The site on the Streptomyces prevent-host-death protein poses a mixed chemical problem. Tryptophan and leucine side chains lie among arginines and small polar residues, beside a strand with backbone groups available for hydrogen bonding. A binder has to cover the nonpolar surface while accommodating the charges around it, and the one considered here is an 84-residue minibinder. All structures and binding effects are model predictions, and experiments might show otherwise.

Target sequence: MSLRAAALRTALEHALDEPVHALAIPNGIRIQVPAPDNTDTGRWRAALAALRTADRWGSNDTTDAPEIWAVVQDEVNS

Starting binder: MILRFRADGKDRIANVYDLGDYVILQIRAVDEPHKIGFFTFNKKTQEFKFEGASNASSEEEYKEAEEKGKKMDFSELREKLLNQ

Co-folded model of the target and the binder:
Amino acid sequence: MSLRAAALRTALEHALDEPVHALAIPNGIRIQVPAPDNTDTGRWRAALAALRTADRWGSNDTTDAPEIWAVVQDEVNS
Amino acid sequence: MILRFRADGKDRIANVYDLGDYVILQIRAVDEPHKIGFFTFNKKTQEFKFEGASNASSEEEYKEAEEKGKKMDFSELREKLLNQ
């Protein structure tokens, strides 16, 4: 797992106070964490600051346990 | 807070999270409720920025969502956000 991905996981764990899961994918790492409550603006502010460091991010369409996902791609041309 | 607006010929819903300096927006079309775009609105510059997209599992789908978001007409939503 890259330093960027590890840093993102740590930042999301701190922002959301939730365990963060990391999964290997082609060319990178996919990170998933439970989404904060829609009214918890403090956690959303902190989460957004972290998510902006990912290459892509969004949410899963799960009504019972909605999740935020983020993708950190491997640096091929560093 | 929820704001309703029209853009590009569709009725849309924005879930608004006002953070002071800027606003986080979760925007979807009423007829495509599973395709949520994440945007921020900067109160100082009055500009919208695409941040993320739900149902975009591949780089191609994500890029397509980003390009659609960049072309979206935010004029009505901007007025609603500035008028409180």
């Amino acid at each position: 797992m890259s330093l960027r991905a590890a840093a993102l996981r740590t930042a999301l764990e701190h922002a959301l106070d939730e365990p963060v899961h990391a999964l290997a994918i082609p060319n990178g790492i996919r990170i998933q964490v439970p989404a904060p409550d829609n009214t918890d603006t403090g956690r959303w502010r902190a989460a957004l600051a972290a998510l902006r460091t990912a290459d892509r991010w969004g949410s899963n369409d799960t009504t019972d346990a909605p999740e935020i996902w983020a993708v950190v791609q491997d640096e091929v041309n560093s | 807070m929820i704001l309703r607006f029209r853009a590009d010929g569709k009725d849309r819903i924005a879930n608004v999270y006002d953070l002071g300096d800027y606003v986080i927006l979760q925007i979807r079309a009423v007829d495509e409720p599973h395709k949520i775009g994440f945007f921020t609105f900067n109160k100082k510059t009055q500009e919208f920025k695409f941040e993320g997209a739900s149902n975009a599992s591949s780089e191609e789908e994500y890029k397509e969502a980003e390009e659609k978001g960049k072309k979206m007409d935010f004029s009505e939503l901007r007025e609603k956000l500035l008028n409180q």

Each variant is made from the working design, the best so far, and compared with it.

## Gly37Ser and Phe38Tyr

With Gly37Ser and Phe38Tyr, predicted affinity is lower than for the starting design. In the binder's fourth strand, Gly37 has no stable target contact, while Phe38 rests against target Trp57, Gly58 and Ser59. The variant cannot be placed reliably on the target, so contacts do not explain the loss, and neither mutation can be blamed alone.

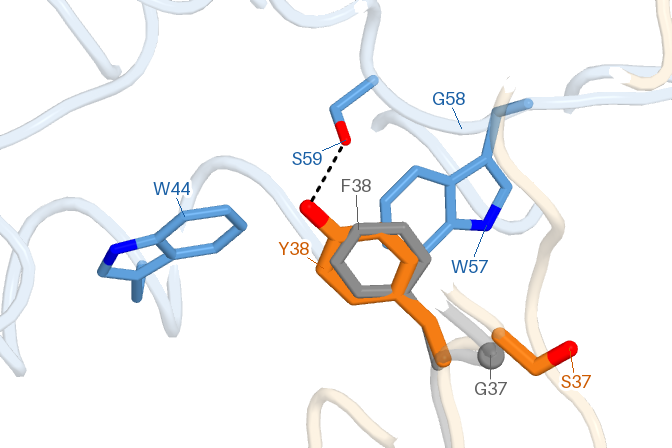
Gly37Ser and Phe38Tyr near target Trp44, Trp57, Gly58 and Ser59, with old side chains gray, new ones orange and target residues blue. The close-ups each come from a single predicted structure, whose polar contacts are dashed; a bond that most other predictions lack is treated as absent in the text.

## Ala53Pro

Carrying Ala53Pro, the binder is predicted to bind far less readily. Ala53, in its fifth strand, shares a backbone hydrogen bond with target Trp57. Proline lacks an amide hydrogen and restricts the backbone, so it probably disrupts this pairing, though the variant's binding geometry is uncertain.

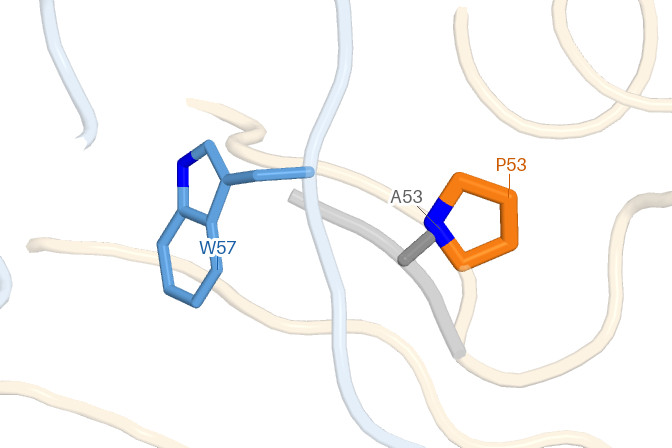
Ala53Pro beside target Trp57.

## Ala53Phe and Tyr62Phe

If Ala53Phe and Tyr62Phe are made, the binder is expected to bind worse. The first adds bulk where the binder pairs with target Trp57; the second removes a hydroxyl from a helix residue lying against target Arg56 and Trp69. Either could be costly, and no dependable model of the complex emerges.

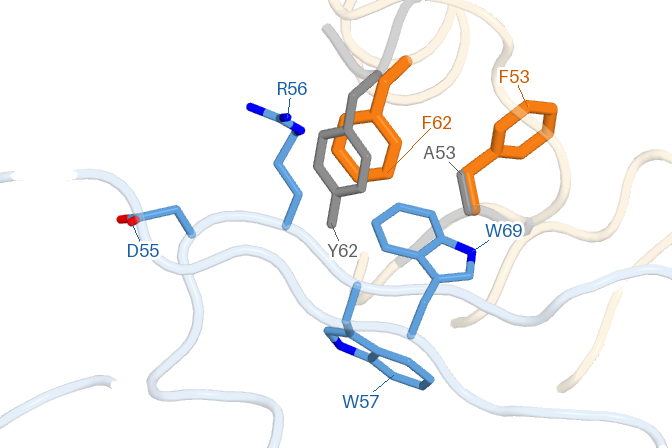
Ala53Phe and Tyr62Phe, overlaid on the earlier design's pose, with target Asp55, Arg56, Trp57 and Trp69.

## Tyr17Ile

Tyr17Ile gives far higher predicted affinity. In the binder's second strand, tyrosine touches and hydrogen-bonds to target Asn38. Isoleucine still touches that residue and also reaches target Thr41 and Trp44, while binder Gln26 takes over hydrogen bonding to target Asn38. The compact, branched hydrocarbon seems to fit the target helix better without leaving the asparagine unpartnered. This variant becomes the working design.

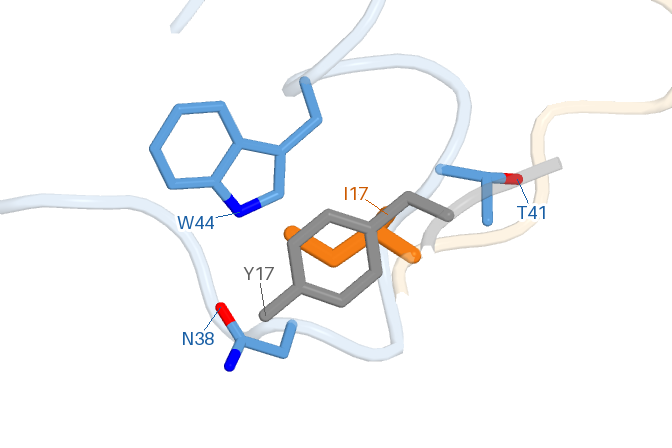
Tyr17Ile with target Asn38, Thr41 and Trp44.

## Ile24Leu and Ser57Glu

With Ile24Leu and Ser57Glu added, the binder is modelled to bind more readily. In its third strand, position 24 keeps contact with target Trp44 but leaves target Leu48. In a binder loop, Glu57 retains serine's backbone hydrogen bond with target Arg56, and adds a salt bridge to target Arg30 and packing against target Trp69. The new charge pair is a plausible source of the gain, although the mutations are not tested separately. Both are carried forward.

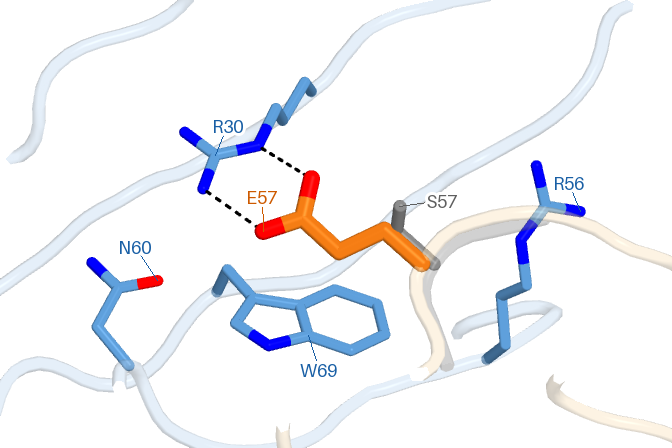
Ser57Glu with target Arg30, Arg56, Asn60 and Trp69.

## Ile17Tyr and Gln26Arg

If Ile17Tyr and Gln26Arg are introduced, predicted binding is worse. The restored tyrosine still touches target Asn38 and Trp44 and hydrogen-bonds to the asparagine. Binder Arg26, however, gives up glutamine's bond to that residue and only grazes target Ser59 and Thr63. The result agrees with the earlier preference for isoleucine, but the arginine may contribute too.

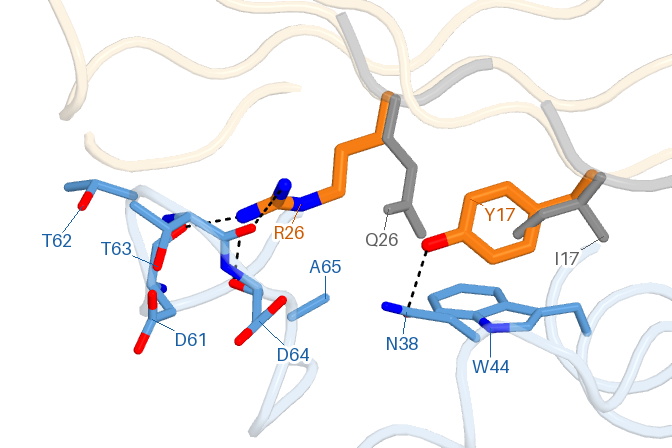
Ile17Tyr and Gln26Arg with target Asn38, Trp44 and the stretch from Asp61 to Ala65.

## Leu24Trp

For Leu24Trp, computed affinity falls far below that of the working design. Leucine contacts target Trp44, whereas tryptophan also reaches target Leu48 and Trp57. New hydrogen bonds appear elsewhere, but binder Ile17 loses contact with target Asn38. The large ring may shift the neighboring packing out of place, so touching more of the target need not mean fitting it better.

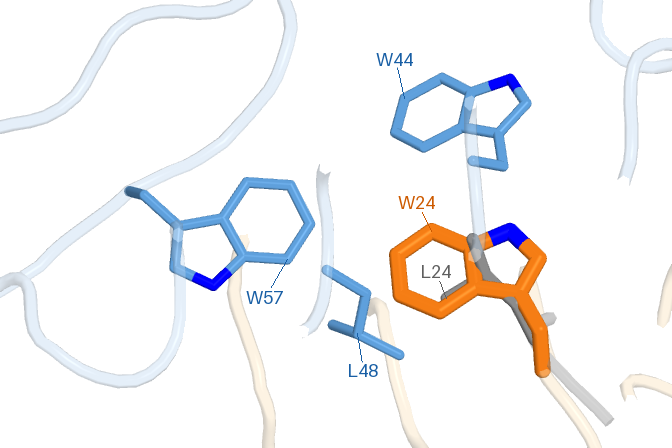
Leu24Trp with target Trp44, Leu48 and Trp57.

## Leu19Asp

After Leu19Asp, the binder is predicted to bind less readily. This loop leucine lies against target Thr41, Trp44 and Arg45, with a backbone hydrogen bond to the arginine. Aspartate forms a salt bridge with that arginine but loses the backbone bond and the tryptophan contact. The charge pair apparently does not repay those losses.

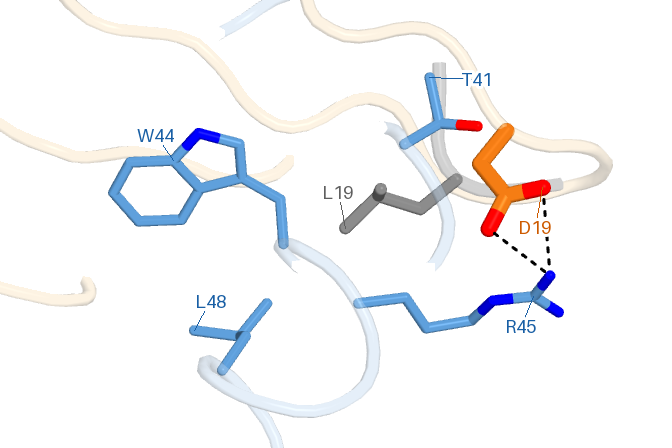
Leu19Asp with target Thr41, Trp44, Arg45 and Leu48.

## Leu19Lys and Asn55Gly

If Leu19Lys and Asn55Gly are combined, the binder is expected to bind far worse. Lysine puts a positive charge where leucine meets target Trp44 and Arg45, and glycine may loosen a binder loop that only brushes target Ser59 and Trp69. Both explanations are tentative, because the variant has no reliable placement.

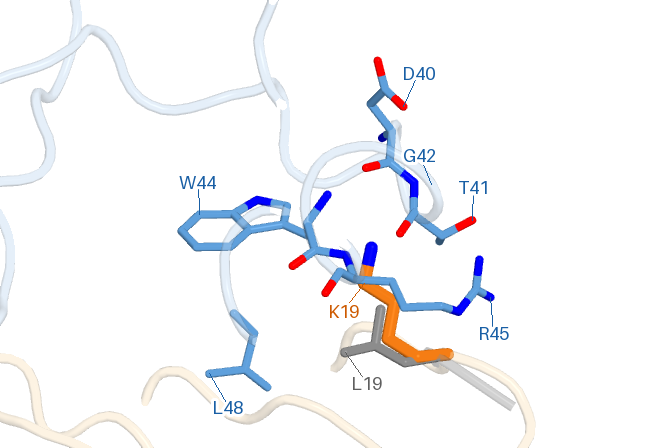
Leu19Lys, overlaid on the earlier design's pose, near target Thr41, Trp44, Arg45 and Leu48.

## His34Gln

His34Gln leaves predicted affinity about the same. Histidine in this binder loop touches target Asp61, and glutamine keeps that contact while adding a hydrogen bond. Such a bond between loops may gain little over bonding to water. The working design keeps histidine.

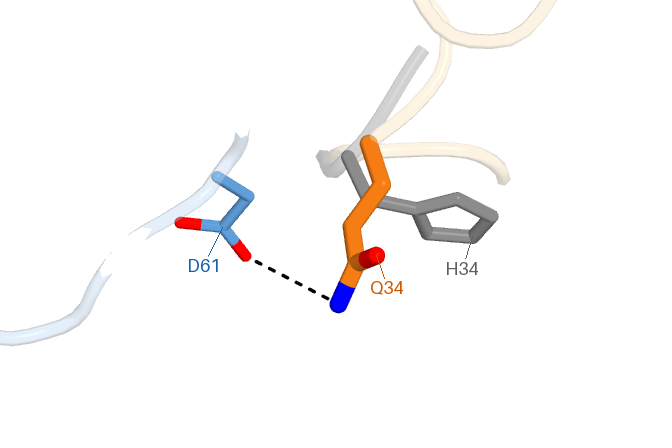
His34Gln beside target Asp61.

## Ala53Ile

With Ala53Ile, the modelled binder engages the target far less readily. The backbone partner of position 53 switches from target Trp57 to Ser59. Although binder Asn55 and Thr40 gain hydrogen bonds, binder Glu57 loses its links to target Arg30 and Arg56, and binder Glu51 leaves target Leu48. The bulkier side chain seems to push the strand pairing out of register.

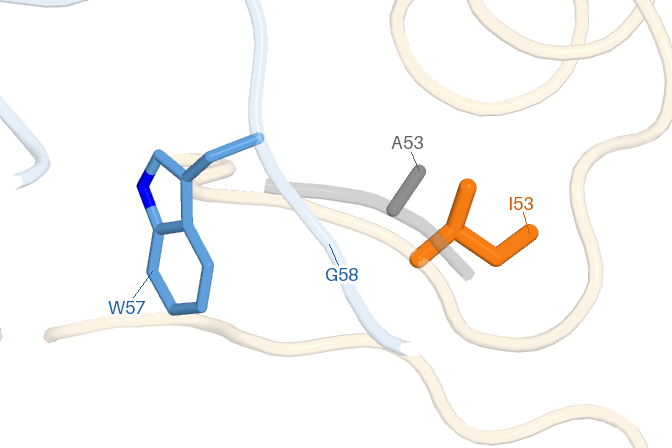
Ala53Ile with target Trp57 and Gly58.

## Tyr22Phe and Glu57Leu

If Tyr22Phe and Glu57Leu are made, computed binding is worse. In the binder's third strand, Tyr22 rests on target Leu48, whereas phenylalanine only skims target Arg52. Binder Leu57 keeps none of glutamate's contacts with target Arg30, Arg56 and Trp69. Removing an acid from this basic patch is a likely cost, though its share is not isolated.

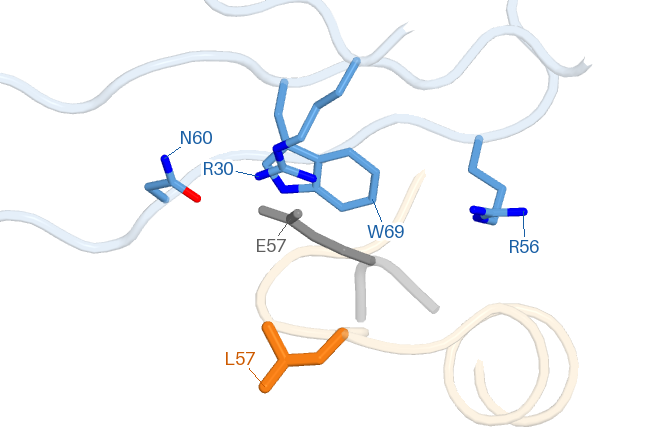
Glu57Leu with target Arg30, Arg56, Asn60 and Trp69.

## Tyr22Glu and Phe38Tyr

Tyr22Glu with Phe38Tyr gives higher predicted affinity than the working design. Binder position 22 trades packing against target Leu48 for a salt bridge to target Arg52. Binder Tyr38 no longer touches target Gly58, but stays against target Trp57 and Ser59 and hydrogen-bonds to the serine. Binder Thr40 also bonds to target Arg52, and binder Asn55 pairs its backbone with target Ser59.

Both mutations are carried forward, with neither credited alone. Phe38Tyr also appears in the first variant, whose loss may therefore reflect Gly37Ser or the different surrounding sequence.

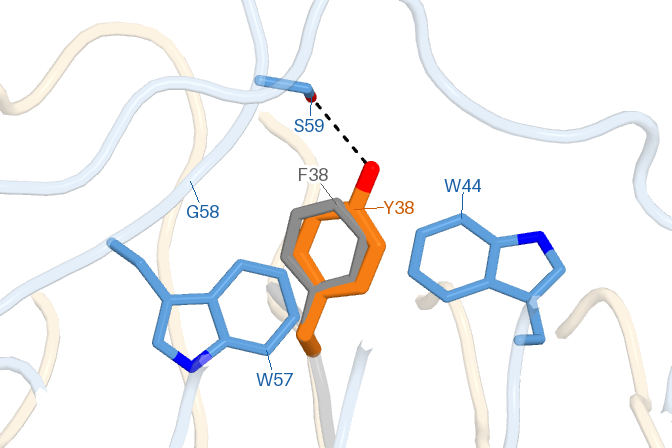
Phe38Tyr with target Trp44, Trp57, Gly58 and Ser59.

## Leu24Lys

Carrying Leu24Lys, the binder is predicted to bind far less readily. Like leucine, lysine touches target Trp44, but binder Ile17 and Leu19 both lose that tryptophan, and Ile17 also leaves target Thr41. A charge here probably unsettles the whole nonpolar cluster.

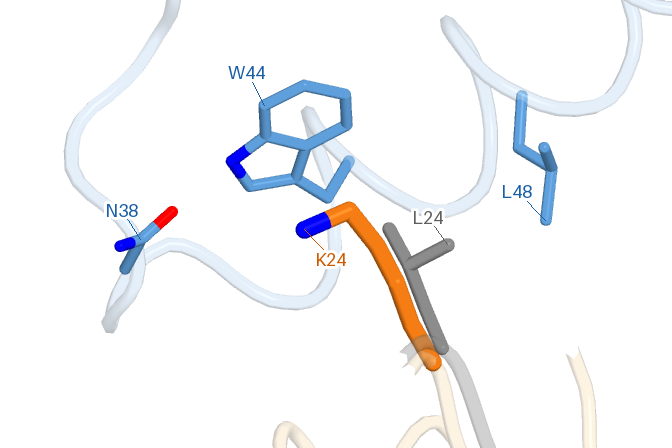
Leu24Lys with target Asn38, Trp44 and Leu48.

## Leu19Lys and Gly52Ser

If Leu19Lys is paired with Gly52Ser, the binder is expected to bind far worse. Lysine loses leucine's hold on target Trp44 and Arg45. In the binder's fifth strand, Ser52 packs against target Trp57 and bonds to its backbone, where glycine makes only slight contact. However, binder Glu51 and Ala53 lose their backbone bonds with that residue, and new salt bridges elsewhere apparently do not compensate. Either mutation could be responsible, since Leu19Lys is not tested alone.

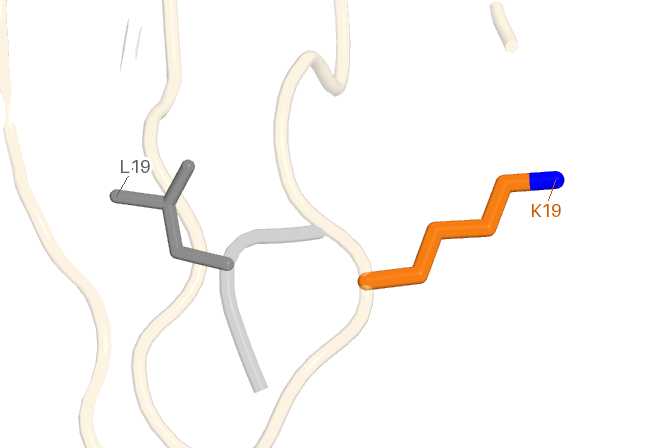
Leu19Lys, with the old binder overlaid on the new pose and no target residue near enough to draw.

## Glu51Arg

Glu51Arg gives far lower predicted affinity. This glutamate in the binder's fifth strand forms a salt bridge with target Arg52 and packs against target Leu48 and Trp57. Arginine keeps the leucine contact and a backbone bond to the tryptophan, but brings positive charge close to target Arg52. Repulsion is the likely cause, and binder Thr40 and Asn55 also lose their hydrogen bonds to the target.

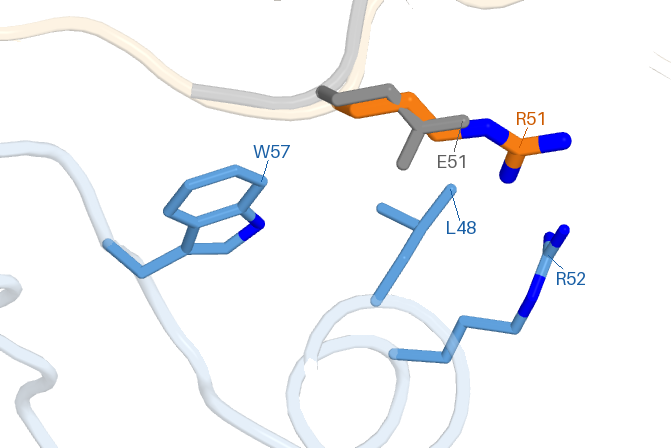
Glu51Arg with target Leu48, Arg52 and Trp57.

## Leu19Asp and Leu24Asp

With Leu19Asp and Leu24Asp, the binder is modelled to bind far less readily. Both leucines cover target Trp44, and neither aspartate does. Binder Asp24 instead touches target Leu48 and forms a salt bridge with target Arg45, while binder Asp19 has no lasting contact. Again, a charge pair seems a poor substitute for nonpolar packing here.

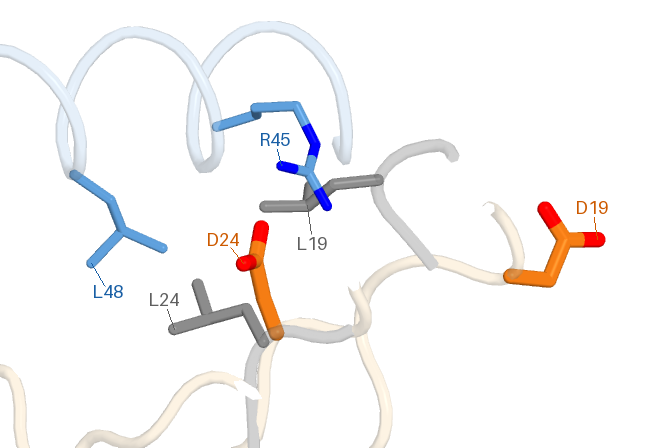
Leu19Asp and Leu24Asp, with the old binder overlaid on the new pose, near target Arg45 and Leu48.

## The resulting design

The best design overall carries Tyr17Ile, Tyr22Glu, Ile24Leu, Phe38Tyr and Ser57Glu. It is predicted to bind far better than the start, and its interface is modelled with confidence.

Final binder: MILRFRADGKDRIANVIDLGDEVLLQIRAVDEPHKIGYFTFNKKTQEFKFEGASNAESEEEYKEAEEKGKKMDFSELREKLLNQ

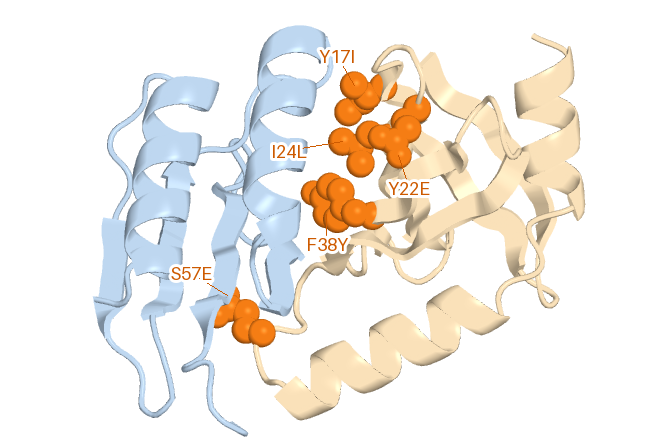
The whole final complex, with the target pale blue, the binder pale orange and side chains that differ from the start as orange spheres.

The predictions favor medium-sized aliphatic side chains around target Trp44, supplied by binder Ile17, Leu19 and Leu24. Tyr17Ile is the only gain traced to a single mutation. Acids are favored outside this cluster, with binder Glu22 and Glu51 facing target Arg52 and binder Glu57 facing target Arg30. Along the target strand, the preferred arrangement has a small Ala53 on the binder pairing with the backbone of target Trp57, while binder Tyr38 and Asn55 hydrogen-bond to target Ser59. Support for the choices at binder positions 22, 38 and 57 comes only from paired mutations.

The predictions argue against charge at binder positions 19 and 24, even when a salt bridge forms, and against tryptophan at 24, arginine at 51, and proline or bulky side chains at 53. They favor new polar contacts where the packing around target Trp44 and the backbone pairing at target Trp57 stay intact.